Biochemist: The target is an ArsR family transcriptional regulator from a Candidatus Woesearchaeota archaeon, possibly just one domain of it: MPVKRKYAELRRLLLENFSKGQKTVNQAATETGINWRTVDNHIIYLAGKGYLKEVFVSRYVKIYEITERGRTALAGGGV

The starting binder is an antibody Fv: VH: EVQLVESGGGLVQPGGSLRLSCAASGFTISIDQMSWVRQAPGKGLEWVSVIYILGDTNYADSVKGRFTISRHNSKNTLYLQMNSLRAEDTAVYYCARGLSTIRVWGQGTTVTVSS VL: DIVMTQSPSFLSASVGDRVTITCRASQGINVLLAWYQQKPGKAPKLLIYAASVLQSGVPSRFSGSGSGTEFTLTISSLQPEDFATYYCQQNYGSPPWTFGQGTKLEIK

Here is the predicted structure of the unmutated complex.
């Protein structure tokens, strides 16, 4: 499976997961079954595209929520 | 201006049915998460149901199998079909925009279930 | 289900007072907690989400704190328009996203 296609699939799964609630990186990893560090890397991409935003940041916890731009991308079948 | 306007409440006998409507304006409901929340007279708030962006749904155990949340995207309208109504379903029903954190509430529509 | 318990259930205070309302979760919910204000005959209004993040348009006299199982809502200088019932709600994980039983705030 091409690496580019697999990354797009993981990013869509994560965006869909965040569309179901604000959550921590660890919650997203647990709920999707994706390794925590992999989730963290894709969240950097999704936040850079403006699809996720940080709503709370501390030393040990980052919480993200989906943006309107992210909801629009997800509903349109892209990411 | 974002607004949610509920309608369809009324008096119904136990075992009866009602369909609640929630007309949305100022945003597109198909790209947002929508919920119903209810409040029995003199009581607190109870989450009832959610419909997510991709169309999957969830329900409180107290209404599962009896209530169905749905939407009509071209009408920008959220629905709650309530079947097999019970006295304990008597409440003000709020249409709500937002997932678990509700950012916009409608003004509510009253459902009374009594003989 | 995660049970949310508020205290006190009823609170009476004077204009200008500092008011604190607490909310306890039956299990750890991190900071995934919201606070709502409801005036009689009106729909609830979001005040705070993620335990401490103030919703846009909410006066800065409202603040929230806490994590895990213990949370507080503070009004730093009570105003006459703050007479209302206050609810916490957990939004941890999958539904149901349960509410506390409410705290009715009366102004002396």
């Amino acid at each position: 499976m091409p690496v580019k296609r697999k990354y797009a699939e993981l990013r869509r799964l994560l965006l869909e997961n965040f569309s179901k609630g604000q959550k921590t990186v660890n919650q997203a990893a647990t709920e999707t079954g994706i390794n925590w560090r992999t989730v963290d890397n894709h969240i950097i991409y999704l936040a850079g595209k403006g699809y996720l935003k940080e709503v709370f940041v501390s030393r040990y916890v980052k919480i993200y929520e989906i943006t309107e731009r992210g909801r629009t991308a997800l509903a349109g079948g892209g990411v | 201006e974002v607004q949610l306007v509920e309608s369809g409440g009324g008096l119904v006998q136990p075992g009866g049915s009602l369909r609640l409507s929630c007309a949305a304006s100022g945003f597109t409901i198909s790209i947002d998460q929508m919920s119903w929340v209810r409040q029995a007279p003199g009581k607190g708030l109870e989450w009832v149901s959610v419909i997510y962006i991709l169309g999957d749904t969830n329900y409180a155990d107290s209404v599962k199998g009896r209530f169905t949340i749905s939407r009509h995207n071209s009408k920008n309208t959220l629905y709650l079909q309530m079947n097999s109504l019970r006295a304990e379903d008597t409440a003000v029903y709020y249409c709500a925009r937002g997932l678990s954190t509700i950012r916009v509430w409608g003004q509510g529509t009253t459902v009374t279930v009594s003989s | 289900d995660i049970v949310m318990t508020q205290s006190p259930s009823f609170l009476s205070a004077s204009v200008g007072d500092r008011v604190t309302i607490t909310c306890r979760a039956s299990q750890g919910i991190n900071v995934l907690l919201a606070w709502y204000q409801q005036k009689p005959g009106k729909a609830p209004k979001l005040l705070i989400y993620a335990a401490s993040v103030l919703q846009s348009g909410v006066p800065s006299r409202f603040s929230g704190s806490g994590s895990g199982t213990e949370f507080t809502l503070t009004i730093s200088s009570l105003q006459p328009e703050d007479f209302a019932t206050y609810y916490c709600q957990q939004n941890y994980g999958s539904p149901p996203w349960t509410f506390g039983q409410g705290t009715k705030l009366e102004i002396k």

How does it sit on the target?

Structural biologist: Every structure here is modelled, and every effect on binding is predicted rather than measured. H: and L: mark the antibody's heavy and light chains, each numbered sequentially, and target residues have no prefix.

The heavy chain gathers around two positive target residues. Lys20 lies against H:Tyr52 and H:Leu99 and forms a salt bridge with H:Asp56. Arg71 pairs with H:Asp32, touches H:Ile53 and hydrogen-bonds to the backbone of H:Ile31, with the like-charged H:Arg97 nearby. Elsewhere, H:Gln33 bonds to the backbone of Ser19, and H:Arg103 pairs with Glu65. The light chain covers the hydrophobic strand residues Val55, Phe56, Val61 and Ile63, and also reaches Gln22 and Gln27.

Biochemist: Is binding impaired in the first step, H:D56V with L:Y92L?

Structural biologist: Yes, it's predicted to be badly impaired. In CDR-H2, valine gives up the salt bridge from H:Asp56 to Lys20 and finds no lasting contact. In CDR-L3, leucine only grazes Gln27, where L:Tyr92 rests. L:Tyr49 also leaves Val55, although H:Thr101 gains a hydrogen bond to Gln22. Purely hydrophobic side chains may suit these polar partners poorly, but the two substitutions' effects can't be separated. The start remains the working design.

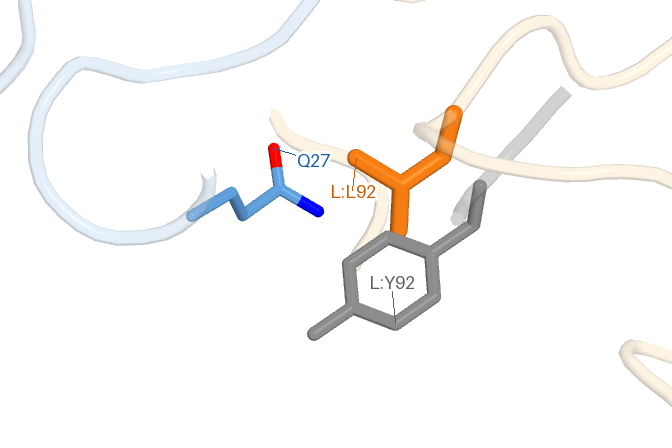
L:Y92L beside target Gln27, with the old side chain in gray, the new one in orange and the target in blue. Each close-up shows one of several predicted models, with close polar atoms joined by dashes; the description keeps to bonds found in a majority of the models.

Biochemist: Any binding penalty from H:L54I together with H:L99M?

Structural biologist: Yes, a large predicted penalty. H:Leu54 in CDR-H2 touches Glu16, and isoleucine adds Lys20 and Leu74. H:Leu99 in CDR-H3 touches Lys20, and methionine adds Ser19 and Gly21. H:Asp32 also settles against Arg71. These added contacts don't explain the loss. Isoleucine's branching near the backbone or methionine's flexibility might carry a cost, and neither is kept.

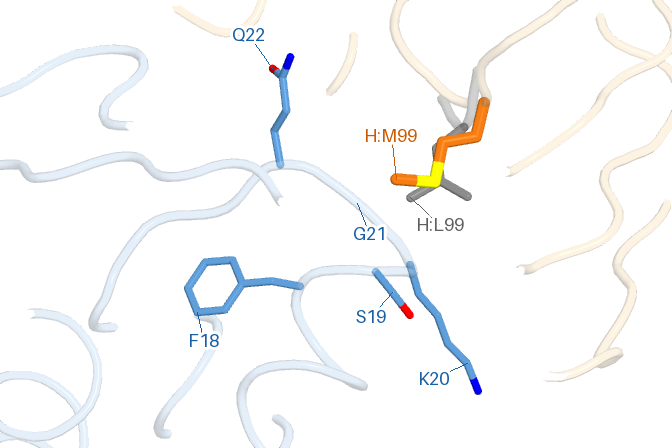
H:L99M with the target stretch from Phe18 to Gln22.

Biochemist: What is the net effect of giving the working design H:I31W?

Structural biologist: A net loss in predicted binding. At this CDR-H1 position, tryptophan lies against Ala75 as isoleucine does, but the backbone hydrogen bond to Arg71 disappears. A backbone bond needs no particular side chain, so I infer that the bulky ring shifts the loop against the target helix. New packing between H:Asp32 and Arg71 doesn't make up for it.

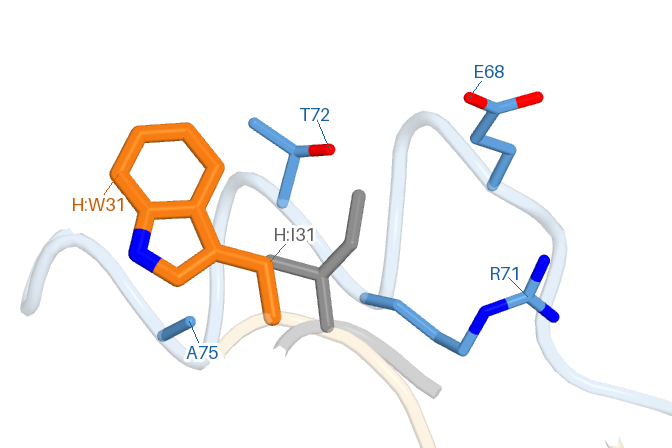
H:I31W with target Glu68, Arg71, Thr72 and Ala75.

Biochemist: How should H:Y52L be ranked against the working design?

Structural biologist: Far below it in predicted binding. Leucine still touches Lys20 from CDR-H2, but the neighbouring salt bridge from H:Asp56 is lost. An aromatic face can support a lysine's long chain and attract its charge. Leucine lacks that face, which may be why it makes a poor stand-in.

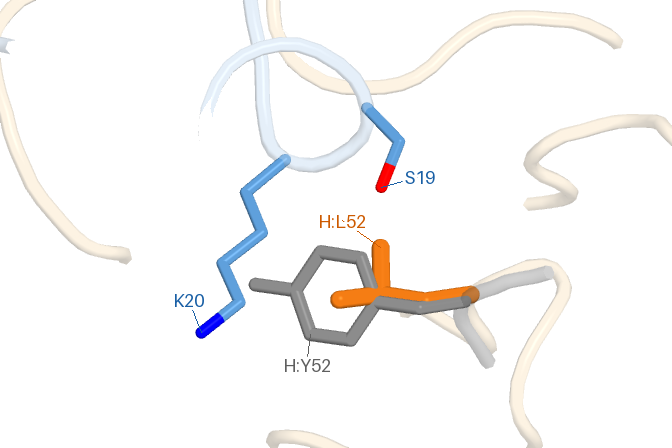
H:Y52L beside target Ser19 and Lys20.

Biochemist: Does L:N30G impair binding?

Structural biologist: Yes, modelled binding is impaired. L:Asn30 in CDR-L1 rests on Val61, whereas glycine holds no consistent contact with the target. Removing the side chain probably uncovers part of the strand surface and may loosen the loop. The working design is still the starting one.

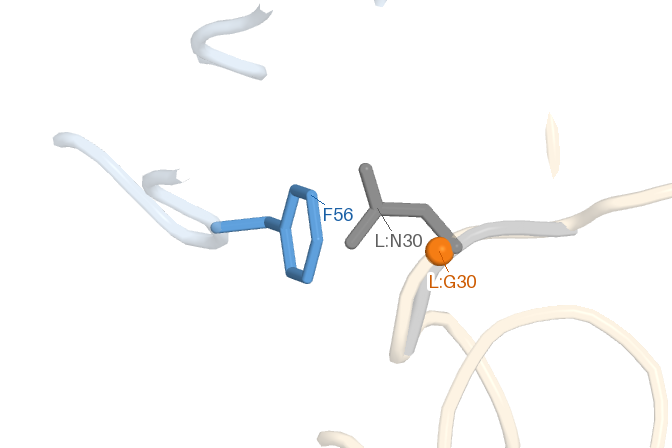
L:N30G near target Phe56, with the old binder laid onto the new pose.

Biochemist: Is there a penalty for H:T101K?

Structural biologist: None; it's a predicted bonus. H:Thr101 in CDR-H3 only brushes Gln22, while the longer, positive lysine forms a salt bridge with Glu65. That glutamate already pairs with H:Arg103 in the starting design, so the gain plausibly comes from directing a little-used position toward an accessible negative charge. The lysine joins the working design.

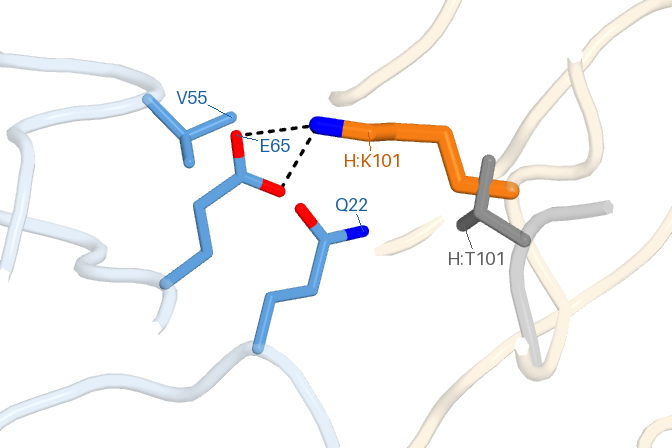
H:T101K with target Gln22, Val55 and Glu65.

Biochemist: What is the net effect of adding H:D32Y?

Structural biologist: A net gain in computed binding. This CDR-H1 position trades a salt bridge with Arg71 for a tyrosine lying against it. Arginine's flat, charged group often sits well on aromatic rings. H:Arg97 is also no longer close to Arg71, which may ease repulsion. Across the interface, L:Asn30 picks up Ile63 and L:Tyr49 loses Val55. The tyrosine is carried forward alongside H:Lys101.

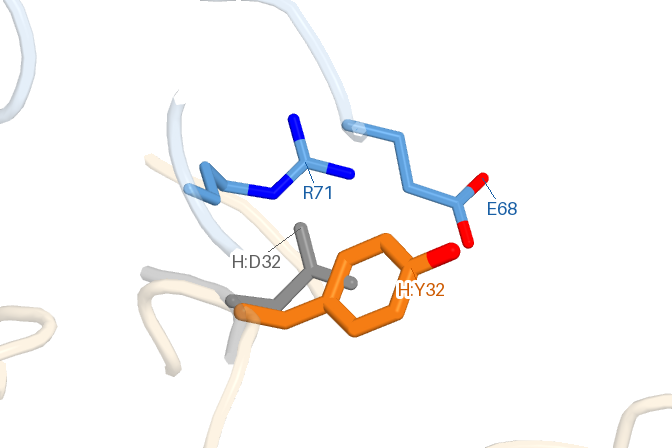
H:D32Y with target Glu68 and Arg71.

Biochemist: Where does a variant with L:N91I and L:Y92N rank?

Structural biologist: Above the working design in predicted binding. Beforehand, these CDR-L3 residues make only glancing contacts, L:Asn91 with Gln22 and L:Tyr92 with Gln27. Afterward, the backbone of L:Ile91 hydrogen-bonds to Gln22, and L:Gly93 bonds to it backbone to backbone. L:Asn92 just skims both glutamines. Since the new bonds use the antibody's main chain, the pair seems to improve how the loop sits. Neither earns the credit alone, and both enter the working design.

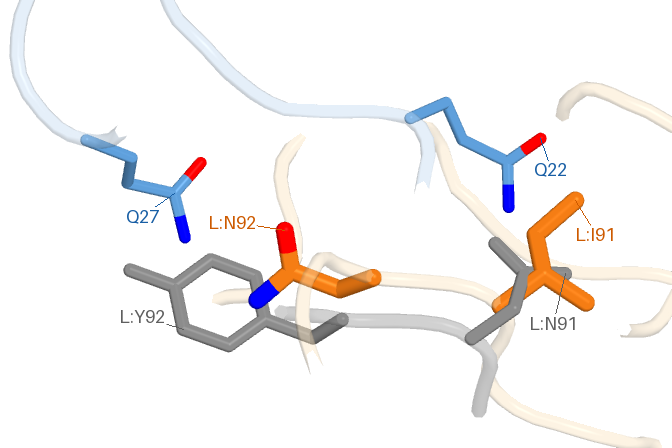
L:N91I and L:Y92N with target Gln22 and Gln27.

Biochemist: Is binding impaired by H:D56Y plus L:L32V?

Structural biologist: Yes, severely, according to the prediction. In the working design, H:Asp56 lies against Lys20 and pairs with its charge, though it is also near the negative Glu16. Tyrosine hardly reaches either. In CDR-L1, valine retains leucine's contacts with Gln22 and Ile63. The large ring may fit poorly, or the shorter valine may fill its space less well; this pair can't tell us which. Both are dropped.

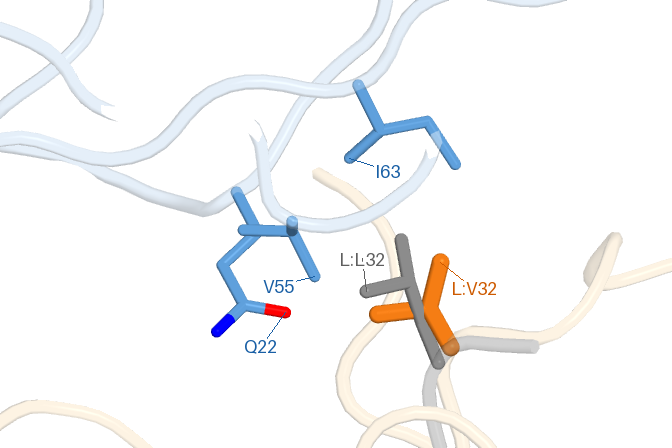
L:L32V with target Gln22, Val55 and Ile63.

Biochemist: Any penalty from combining L:L32G and L:I91L?

Structural biologist: Yes, binding is expected to suffer. Glycine loses the packing of L:Leu32 against Ile63 and keeps only a faint touch on Gln22. L:Leu91 lies against Gln22 but lacks the backbone hydrogen bond seen with isoleucine. Either the lost hydrophobic cover or the lost bond could account for it, and the working design stays put.

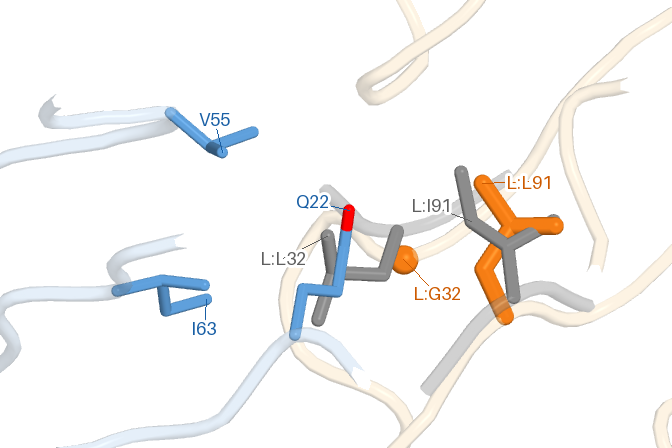
L:L32G and L:I91L with target Gln22, Val55 and Ile63.

Biochemist: What does H:Q33G do to binding on balance?

Structural biologist: It brings a large predicted net loss. H:Gln33 in CDR-H1 hydrogen-bonds to the backbone of Ser19, and glycine has no side chain to span that gap. H:Ile53 also loses its contact with Leu74. The glutamine appears to be an anchor that helps position its neighbours too, so it stays.

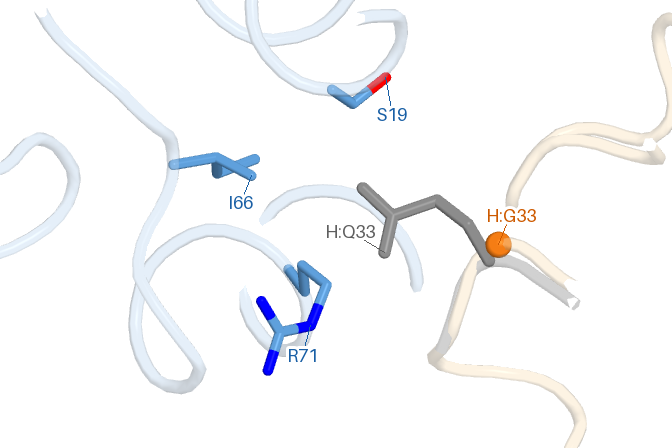
H:Q33G with target Ser19, Ile66 and Arg71.

Biochemist: How does H:D56T alone rank against the working design?

Structural biologist: About level in predicted binding. Threonine gives up the salt bridge and scarcely meets Lys20, but it also removes a negative charge near Glu16. Those effects may offset each other. This suggests that losing the bridge doesn't by itself explain the earlier large drops. With no clear gain, aspartate is retained.

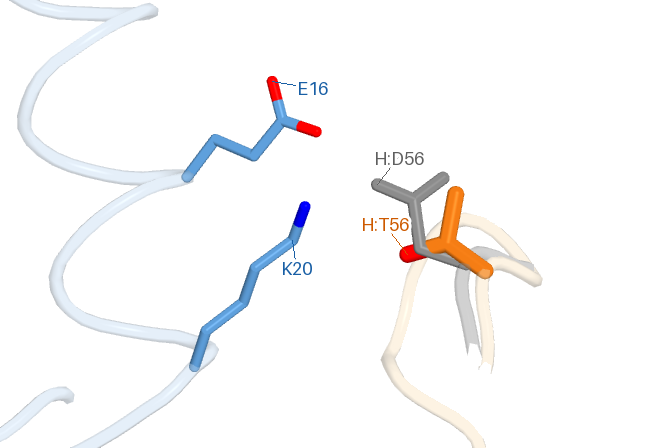
H:D56T with target Glu16 and Lys20.

Biochemist: Is binding impaired by restoring two starting residues, through H:Y32D and L:I91N?

Structural biologist: Yes, it's computed to be weaker. Aspartate recovers its salt bridge to Arg71 in place of the ring's packing. However, H:Ile31 loses its backbone bond to that arginine while gaining contact with Ala75, and H:Ile53 leaves Leu74. L:Asn91 keeps the backbone bond to Gln22 and adds another hydrogen bond, so that backbone bond doesn't require isoleucine. Given the earlier gain from H:D32Y alone, I suspect the heavy-chain reversal, though this step doesn't isolate it. Neither reversal is adopted.

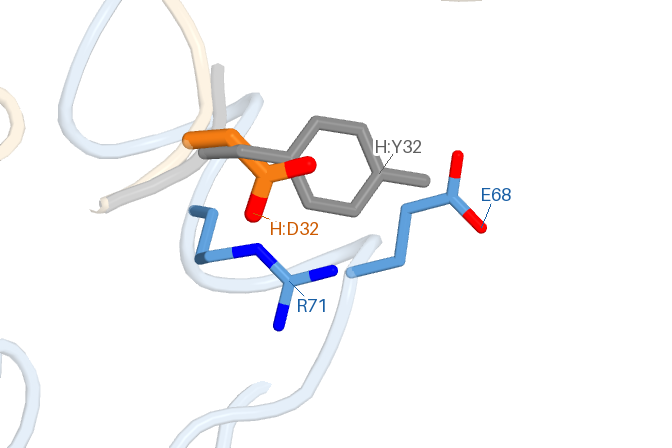
H:Y32D with target Glu68 and Arg71.

Biochemist: Does H:D56S carry a penalty?

Structural biologist: Essentially none is predicted, and no bonus either. Like threonine, serine only brushes Lys20, shedding both the attraction to it and the repulsion from Glu16. A small polar residue seems sufficient here. The working design keeps aspartate.

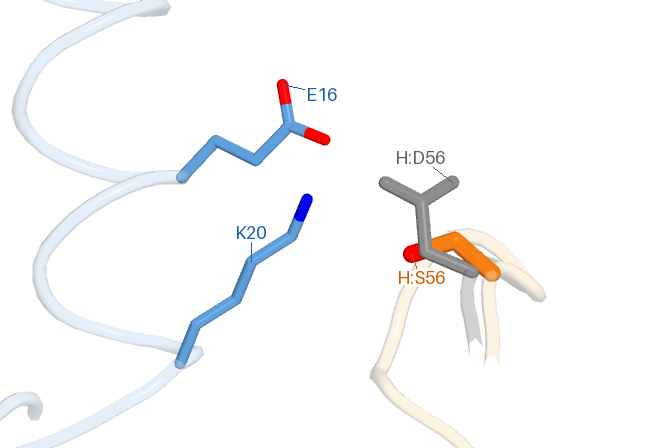
H:D56S with target Glu16 and Lys20.

Biochemist: What is the net effect of H:S30P?

Structural biologist: No appreciable net effect on modelled binding. Serine and proline both just graze Ala75 from CDR-H1, and this peripheral position apparently tolerates proline's rigid backbone. H:Lys101 gains a hydrogen bond to Gln22 without evident benefit, so the substitution isn't carried forward.

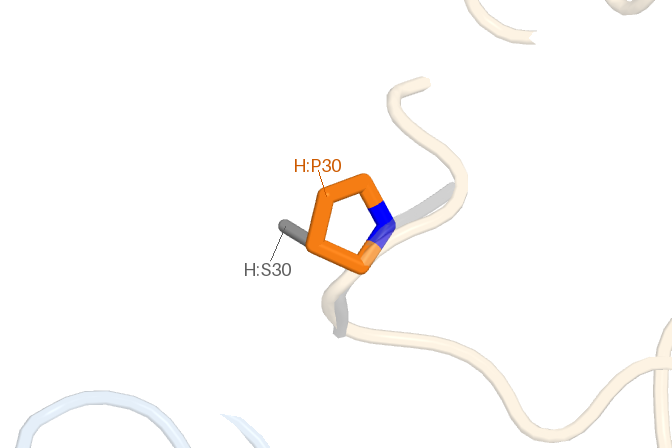
H:S30P, with no target residue close enough to be drawn.

Biochemist: Which design is best overall?

Structural biologist: The one carrying H:D32Y, H:T101K, L:N91I and L:Y92N. It is predicted to bind far better than the start, with a confidently modelled interface. Its sequence is: VH: EVQLVESGGGLVQPGGSLRLSCAASGFTISIYQMSWVRQAPGKGLEWVSVIYILGDTNYADSVKGRFTISRHNSKNTLYLQMNSLRAEDTAVYYCARGLSKIRVWGQGTTVTVSS VL: DIVMTQSPSFLSASVGDRVTITCRASQGINVLLAWYQQKPGKAPKLLIYAASVLQSGVPSRFSGSGSGTEFTLTISSLQPEDFATYYCQQINGSPPWTFGQGTKLEIK

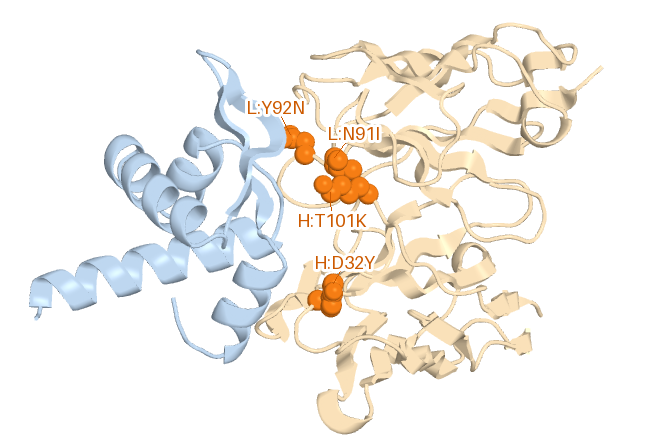
The whole final complex, with the target in pale blue, the binder in pale orange and the side chains that differ from the start as orange spheres.

Biochemist: So what does this target want from a binder?

Structural biologist: The predictions favor aromatic rings against its two positive residues, H:Tyr32 on Arg71 and H:Tyr52 on Lys20, and a positive side chain, H:Lys101, facing Glu65. They favor H:Gln33 reaching the backbone of Ser19, and loops placed to make backbone hydrogen bonds, from H:Ile31 to Arg71 and from L:Ile91 and L:Gly93 to Gln22. L:Asn30, L:Val31 and L:Leu32 supply the cover over Phe56 and Ile63. The H:Asp56 position also accepts serine or threonine, while valine and tyrosine appear there only in pairs that fare much worse.

The predictions argue against glycine where a side chain reaches the target, tryptophan in place of H:Ile31, and leucine in place of H:Tyr52. They also favor keeping H:Leu54 and H:Leu99 over the isoleucine and methionine pair, which touches more of the target yet is expected to bind far less well.